The target is the bulb-type lectin domain of Arabidopsis thaliana G-type lectin S-receptor-like serine/threonine-protein kinase At5g35370.

Target sequence: TASNLRFVDSSKGAFLLSRNSIFKAGLFSPGGDDSSTGFYFSVVHVDSGSTIWSSNRDSPVSSSGTMNLTPQGISVIEDGKSQIPVWSTPVLASPVKSLRLTDAGNLLLLDHLNVSLWESFD

Starting antibody Fv, numbered sequentially along each chain: VH: QVQLVQSGAEVKKPGASVKVSCKASGYTLTSPLIEWVRQAPRQGLEWMGEIFLLIPLTRLNQKFKDRVTMTRDTSTSTVYMELSSLRSEDTAVYYCARENFTDGIDYWGQGTLVTVSS VL: DIVMTQTPLSLSVTPGQPASISCRSSQSLDHILYENQLYWYLHKPGQPPQLLIYEASERASGVPDRFSGSGSGTDFTLKISRVEAEDVGVYYCMQHLQSSRTFGGGTKVEIK

Predicted complex (target, then binder):
Amino acid sequence: TASNLRFVDSSKGAFLLSRNSIFKAGLFSPGGDDSSTGFYFSVVHVDSGSTIWSSNRDSPVSSSGTMNLTPQGISVIEDGKSQIPVWSTPVLASPVKSLRLTDAGNLLLLDHLNVSLWESFD
Amino acid sequence: QVQLVQSGAEVKKPGASVKVSCKASGYTLTSPLIEWVRQAPRQGLEWMGEIFLLIPLTRLNQKFKDRVTMTRDTSTSTVYMELSSLRSEDTAVYYCARENFTDGIDYWGQGTLVTVSS
Amino acid sequence: DIVMTQTPLSLSVTPGQPASISCRSSQSLDHILYENQLYWYLHKPGQPPQLLIYEASERASGVPDRFSGSGSGTDFTLKISRVEAEDVGVYYCMQHLQSSRTFGGGTKVEIK
Repeated sequence: TASNLRFVDSSKGAFLLSRNSIFKAGLFSPGGDDSSTGFYFSVVHVDSGSTIWSSNRDSPVSSSGTMNLTPQGISVIEDGKSQIPVWSTPVLASPVKSLRLTDAGNLLLLDHLNVSLWESFD
Repeated sequence: QVQLVQSGAEVKKPGASVKVSCKASGYTLTSPLIEWVRQAPRQGLEWMGEIFLLIPLTRLNQKFKDRVTMTRDTSTSTVYMELSSLRSEDTAVYYCARENFTDGIDYWGQGTLVTVSS
Repeated sequence: DIVMTQTPLSLSVTPGQPASISCRSSQSLDHILYENQLYWYLHKPGQPPQLLIYEASERASGVPDRFSGSGSGTDFTLKISRVEAEDVGVYYCMQHLQSSRTFGGGTKVEIK
């Protein structure tokens, strides 16, 4: 389980908030709620709206897209289609136990021993 | 691995300023938040503040807000801490450090001794 | 600001015996979503501080199991079940509630 995760429900879906509340991670559209530009799984600076990191840079999803976390990693899927991800983390060395967004804006996948399996900053 | 390498020891007179550098080495810059902590001789650890690389934000311990300036140079993966109007009680080892996944301070630089003497 | 108060200020311990260090915060470190952000550090002479415990009770990587942390709210304890010579140094607690960080005053641990 992800005991250090913070999810804050919103009208546009769930997102992860860093402890200092400076960064959030989730499926966001540039410029806010407008779905006309598509959605990206990204880390965003809350106050300015600036994107710090994004996963599906060239392959936005519609408002029906999902971000899925499993023991195999993260995937971004355009719902209502073949269920083939538009983006996913690479094959990981061991099963994912938790996802953390740090106060520095780094997004990490950790195994059960808190060993980093993947980081957004790398 | 990440290494934080700090500038060398400094000797300063009261009223002067000192600027300590902290450079990430051996990789591209991946330390987007740098902490500064000092320790005076025979004293405890004292958090001075932090500077973000990816956003224009610096957070300072209230004690230092009028005397500390933190800046960065992203092209060289270097951050700087400048302390002005030095007093003898500012004699200390100054550390830069970054957080780990716990948001605790870890991965410390080697420290920079600043000596303030008349 | 949250003030962190450590007791005792120093300990002199016979090798192999236990040691216990207390840390009290001026306000609760409880949080709705996150574990108590209370850290323990060991600062040995000539070395940078070393993280021992995070989230009040979790040992950092490579830290021997003779170190244990406990507590919540305002009262926290670090215990060393069997003090060894390499454990000599000054121990600090640190709080990280929201964006500020405050260290305790330190507890010096020495071997008798």

All structures and effects here come from computational predictions of the interface, not from measurements.

The first design combined heavy-chain I55Y and D103Y with light-chain L33Q. I55 had rested against target F23 and H45, heavy-chain D103 had bonded to target R19 and the target D103 backbone, and L33 had grazed target R6. The swaps were predicted to diminish binding sharply. No reliable binding mode emerged, perhaps because the tyrosines needed too much room.

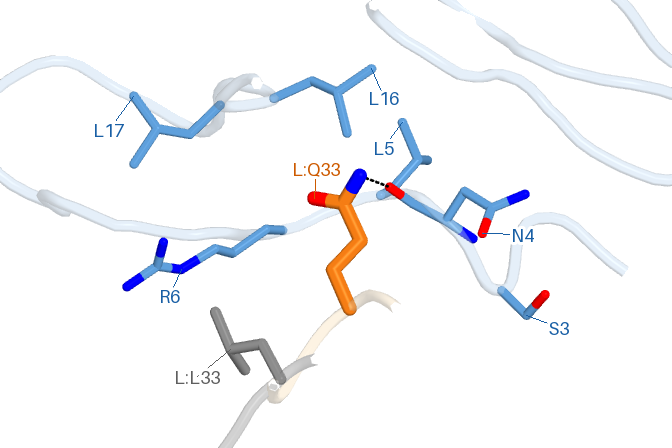
Light-chain L33Q near target R6, L16 and L17, with the old side chain gray, the new one orange and target residues blue. These views use one predicted model apiece and draw its polar contacts as dashes; a bond that most other predictions lack is treated as absent in the text.

Next came heavy-chain P32Y and T102F with light-chain Q37L. On the target, P32 had contacted A104 and F121, the threonine had brushed R19 and R100, and Q37 had hydrogen-bonded to R19. Predicted binding diminished. Y32 made only glancing contacts and L37 lost the hydrogen bond, which may have outweighed F102's new backbone bond to target R19.

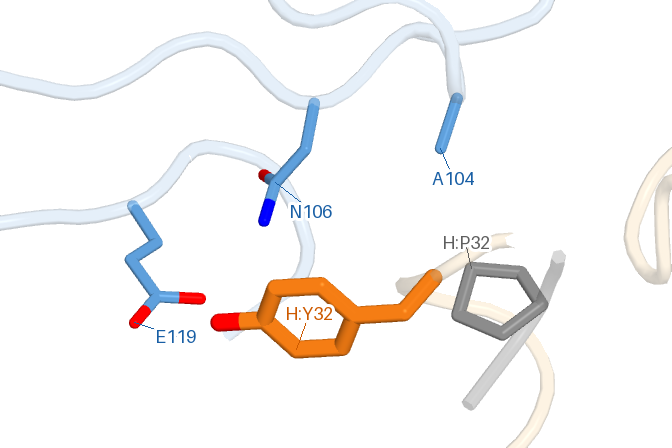
Heavy-chain P32Y near target A104, N106 and E119, with the old binder overlaid on the new pose.

Heavy-chain T102F was then paired with light-chain H96N, replacing a histidine hydrogen-bonded to target D103. This pair was predicted to boost binding and became the parent for further swaps. F102 settled against target R100, L110 and N114, while neighboring heavy-chain F101 moved to target L108, S116 and E119. N96 bonded to both target R19 and D103. Broader nonpolar coverage and added polar bonds could each have helped.

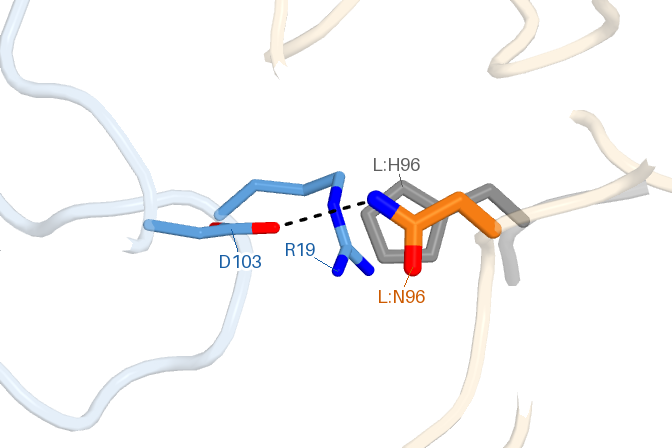
Light-chain H96N with target R19 and D103.

Heavy-chain F52I and E99Y replaced a ring lying against target I22 and F23 and an acid beside target D103 and A104. Modelled binding was greatly diminished, and the antibody could not be placed with confidence. Tyrosine would remove a charge repulsion, but may have crowded the site.

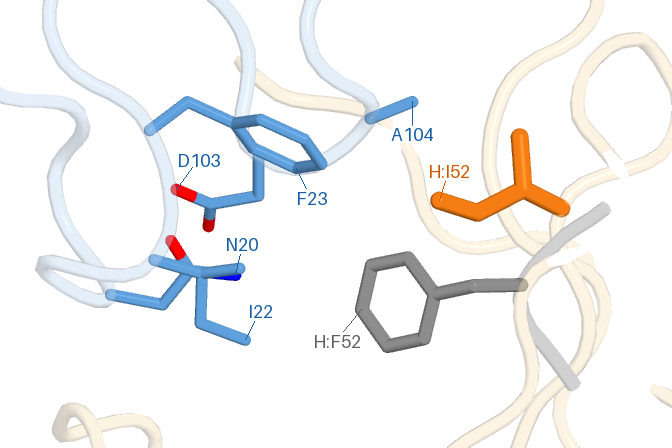
Heavy-chain F52I near target I22 and F23.

Another design joined heavy-chain R59H, at a contact with target I22, to light-chain E55D, at a salt bridge with target R100. It was predicted to diminish binding substantially. Both interactions survived, but heavy-chain F102 left target L110 and light-chain N96 lost its backbone bond to target R19. The shorter acid possibly kept its bridge by pulling the interface out of register.

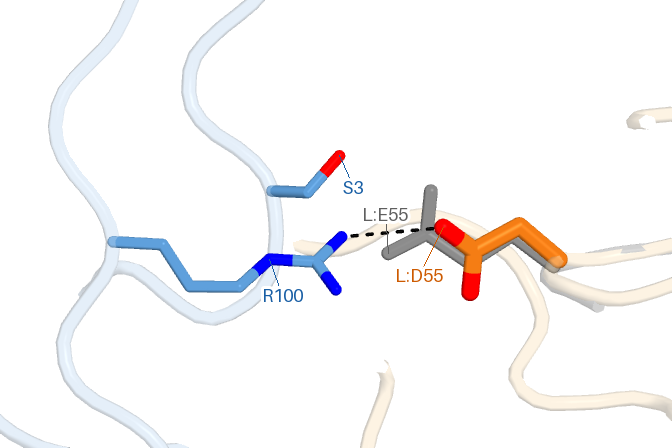
Light-chain E55D with target S3 and R100.

Heavy-chain I55Y, E99V and D103Y followed. I55 had touched target F23 and H45, E99 had touched target A104, and the aspartate in this parent had bridged to target R100. Predicted binding diminished steeply. With no dependable structure, added bulk and the lost bridge were only plausible explanations.

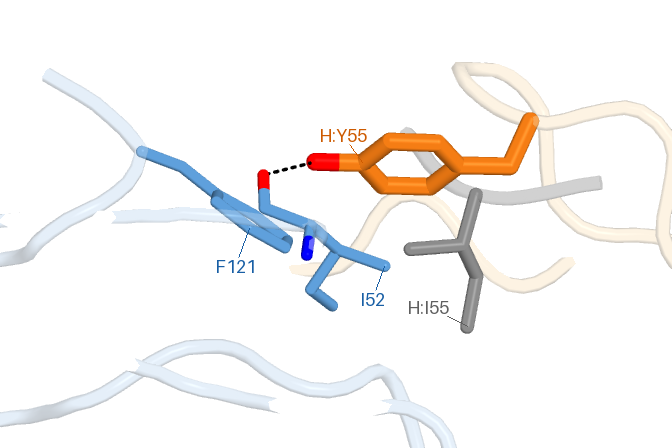
Heavy-chain I55Y near target I52 and F121, with the old binder overlaid on the new pose.

Heavy-chain P32Y and F101Y altered the proline against target A104 and F121 and the ring against target L108, S116 and E119. Together they diminished computed binding. Y32 hydrogen-bonded to target N106 and E119, and Y101 to target R100 and N114. However, light-chain Y54 lost its own bond to N114 and heavy-chain F102 left R100, so the new bonds apparently displaced useful contacts.

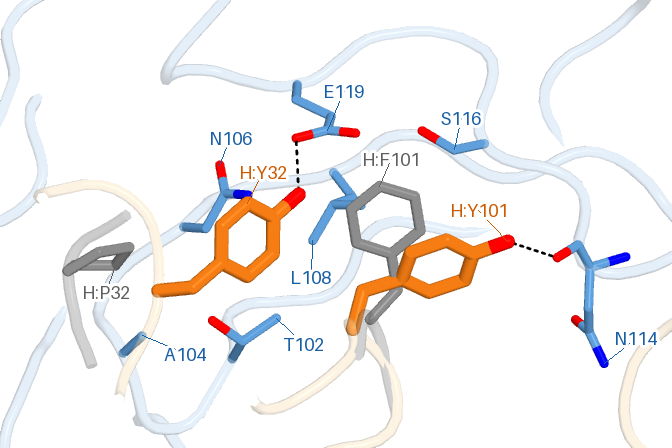
Heavy-chain F101Y and P32Y near target N106, L108, N114 and E119.

Light-chain Q37W and N96Q changed two neighbors of target R19, of which N96 also bonded to target D103. The prediction was diminished binding. W37 still lay against R19, but Q96 bonded only to D103, and light-chain Y34 lost its bond to the target L17 backbone. Larger side chains probably disturbed this polar network.

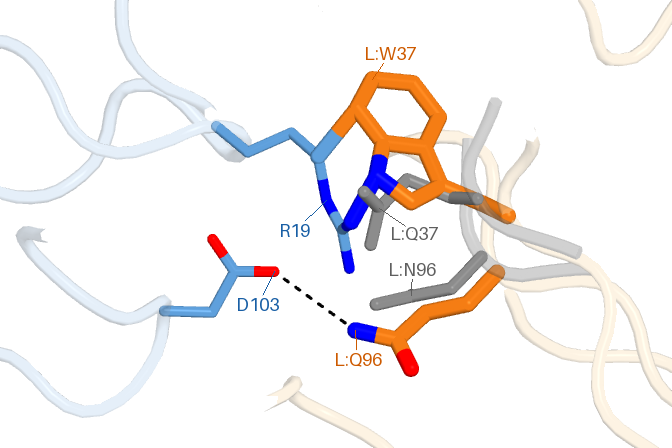
Light-chain N96Q and Q37W with target R19 and D103.

Light-chain Y34D, Y54L and L97Y came next. Y34 had covered target R6, S18 and R19 and bonded to the L17 backbone, while Y54 had bonded to target N114 and the L97 backbone to R19. Binding was predicted to diminish severely, with no trustworthy pose. Removing two interacting tyrosines was a likely cause.

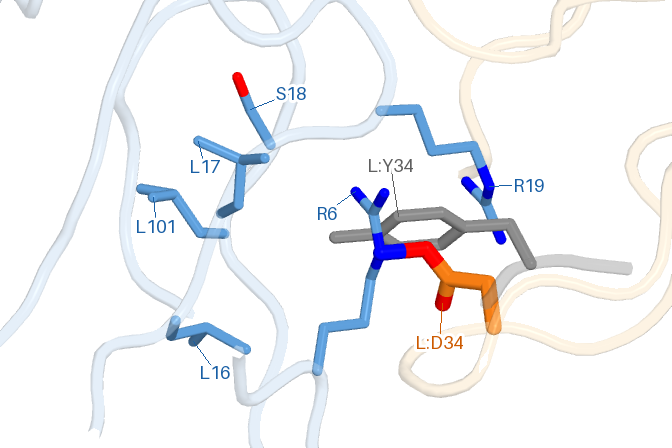
Light-chain Y34D near target R6, L17, S18 and R19.

Heavy-chain I55Y and L57F put rings where aliphatic side chains had met target F23, H45 and I22. This greatly diminished predicted binding and left the placement uncertain. Every design containing I55Y had behaved this way, suggesting a poor fit for tyrosine, although it was never tested alone.

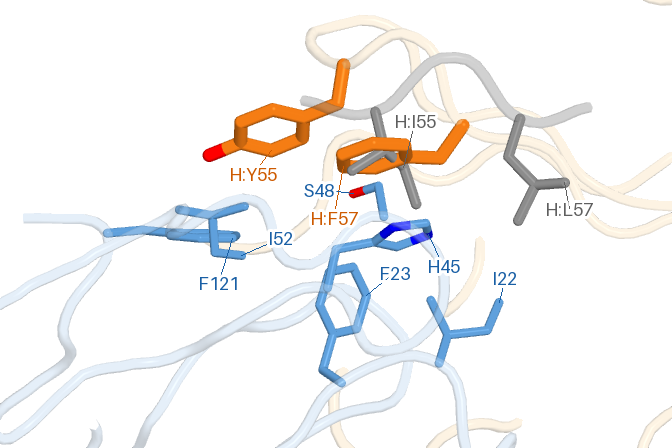
Heavy-chain I55Y and L57F near target I22, F23 and H45.

Heavy-chain F101D was combined with light-chain E58N. F101 had lain across target L108, S116 and E119, whereas E58 had only skimmed target N114. The design was predicted to boost binding and became the parent. D101 kept the L108 contact and gained a backbone hydrogen bond to target R100, despite approaching negatively charged E119. N58 stayed peripheral. A better-seated heavy-chain loop was one possible reason, but neither swap was isolated.

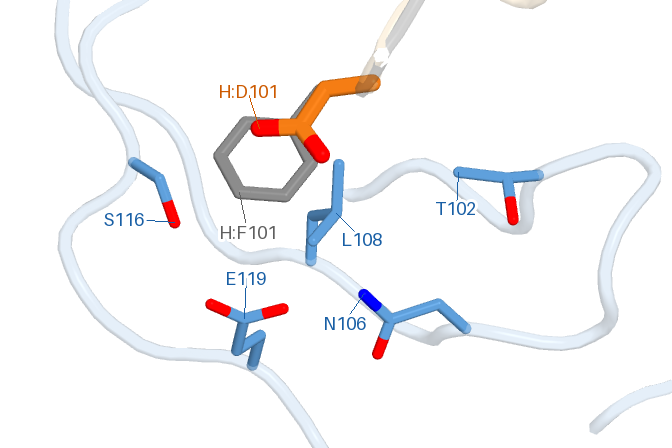
Heavy-chain F101D near target T102, L108 and E119.

The next design carried heavy-chain P32Y and L54H with light-chain E35G. P32 had touched target A104 and F121, L54 had touched target I52 and F121, and E35 had lacked a steady partner. Modelled binding diminished. H54 retained F121 and Y32 merely grazed A104, while the antibody shifted and heavy-chain F52 and L57 left target I22, probably a costly loss.

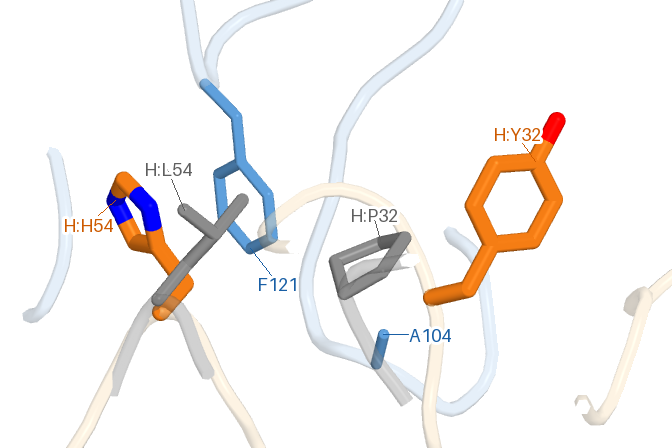
Heavy-chain L54H and P32Y near target A104 and F121, with the old binder overlaid on the new pose.

Heavy-chain P32Y and L54H were also tried with heavy-chain D103G. That aspartate had bridged to target R100 and bonded to the backbone of target D103, close to its negative side chain. This combination boosted predicted binding, and all three swaps entered the parent. H54 bonded to the target A104 backbone, while Y32 and G103 made only faint contacts. Comparison with the preceding design suggested that glycine relieved repulsion or crowding, though retaining light-chain E35 could also have mattered.

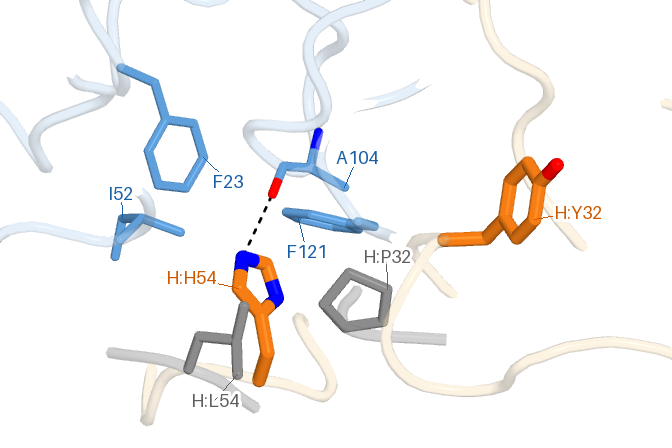
Heavy-chain L54H and P32Y near target F23, I52, A104 and F121.

Heavy-chain L33I and light-chain N96D changed a leucine against target D103 and A104 and an asparagine whose backbone bonded to target R19. They were predicted to diminish binding. I33 kept both contacts, and D96 gained a salt bridge to R19 but sat near target D103. That repulsion may have contributed, as may heavy-chain F52 and R59 leaving target F23 and I22.

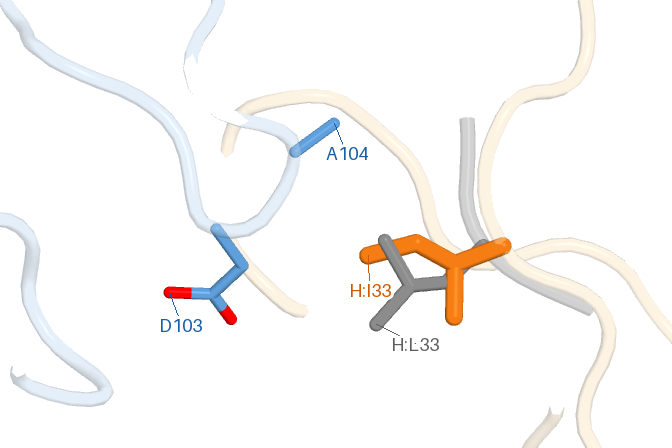
Heavy-chain L33I with target D103 and A104.

Heavy-chain L33V shortened the same leucine, alongside light-chain Q37L at a contact with target R19. Computed binding diminished here too. L37 still met R19, but V33 reached only target A104. Heavy-chain F52 and R59 lost the same contacts as before, hinting that beta-branched residues at heavy-chain 33 unsettled nearby packing.

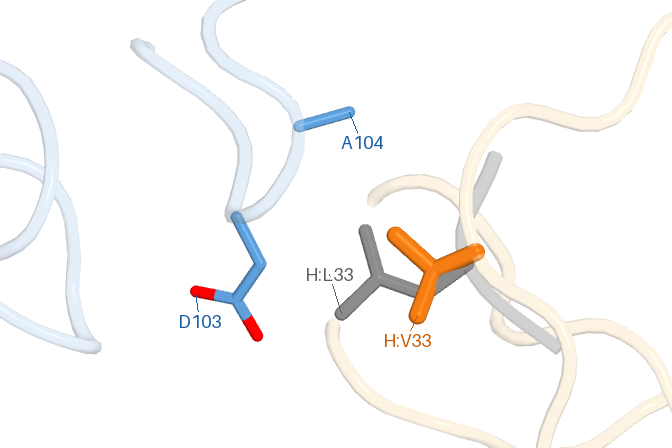
Heavy-chain L33V with target D103 and A104.

Heavy-chain S31K and F52I were combined with light-chain L33I. S31 had touched target F121, F52 target I22 and F23, and L33 target R6 and L17. The set was predicted to diminish binding. K31 formed salt bridges with target E119 and D122, heavy-chain I52 kept its partners, and I33 moved to target A2 and L16. Heavy-chain H54 and L57 lost target A104 and I22, respectively, which perhaps outweighed the bridges.

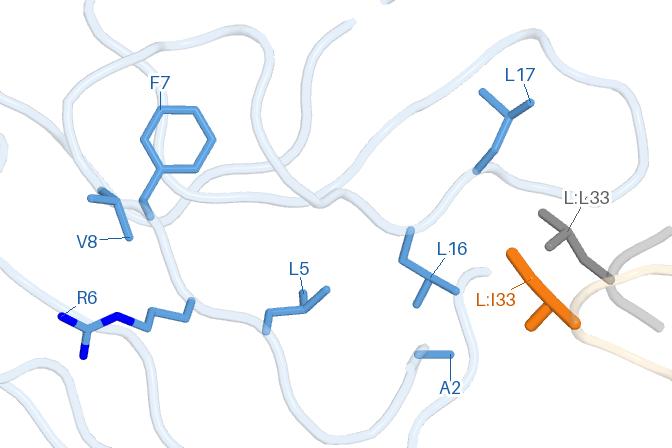
Light-chain L33I near target A2, R6, L16 and L17.

The best design carried heavy-chain P32Y, L54H, F101D, T102F and D103G with light-chain E58N and H96N. Together they were predicted to boost binding greatly over the start, with a confidently modelled interface.

Final sequence: VH: QVQLVQSGAEVKKPGASVKVSCKASGYTLTSYLIEWVRQAPRQGLEWMGEIFLHIPLTRLNQKFKDRVTMTRDTSTSTVYMELSSLRSEDTAVYYCARENDFGGIDYWGQGTLVTVSS VL: DIVMTQTPLSLSVTPGQPASISCRSSQSLDHILYENQLYWYLHKPGQPPQLLIYEASNRASGVPDRFSGSGSGTDFTLKISRVEAEDVGVYYCMQNLQSSRTFGGGTKVEIK

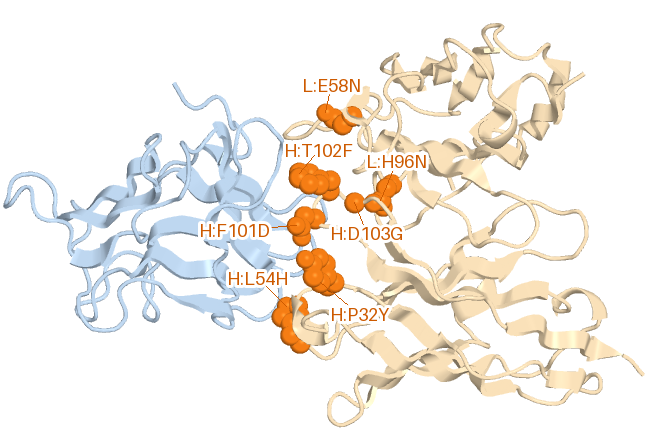
The final complex, with the target pale blue, the binder pale orange and side chains that differ from the start as orange spheres.

Overall, the predictions favored nonpolar cover over target I22 and F23 from heavy-chain F52, I55 and L57, with leucine at heavy-chain 33 and a hydrogen-bonding histidine at 54 beside target A104. Along target R100, L108 and L110, they preferred heavy-chain D101, aromatic F102 and small G103. On the light chain, they favored Y34, Q37 and a compact, neutral N96 around target R19, L33 against target R6 and L17, Y54 bonding to target N114, and the full reach of E55 toward target R100.

Since swaps always came in groups, the cautions remained inferences: avoid tyrosine at heavy-chain 55 or 103, beta branching at heavy-chain 33, replacing heavy-chain E99 with valine or tyrosine, and extra negative charge beside target D103. New hydrogen bonds and salt bridges often failed to boost predicted binding when established packing was lost.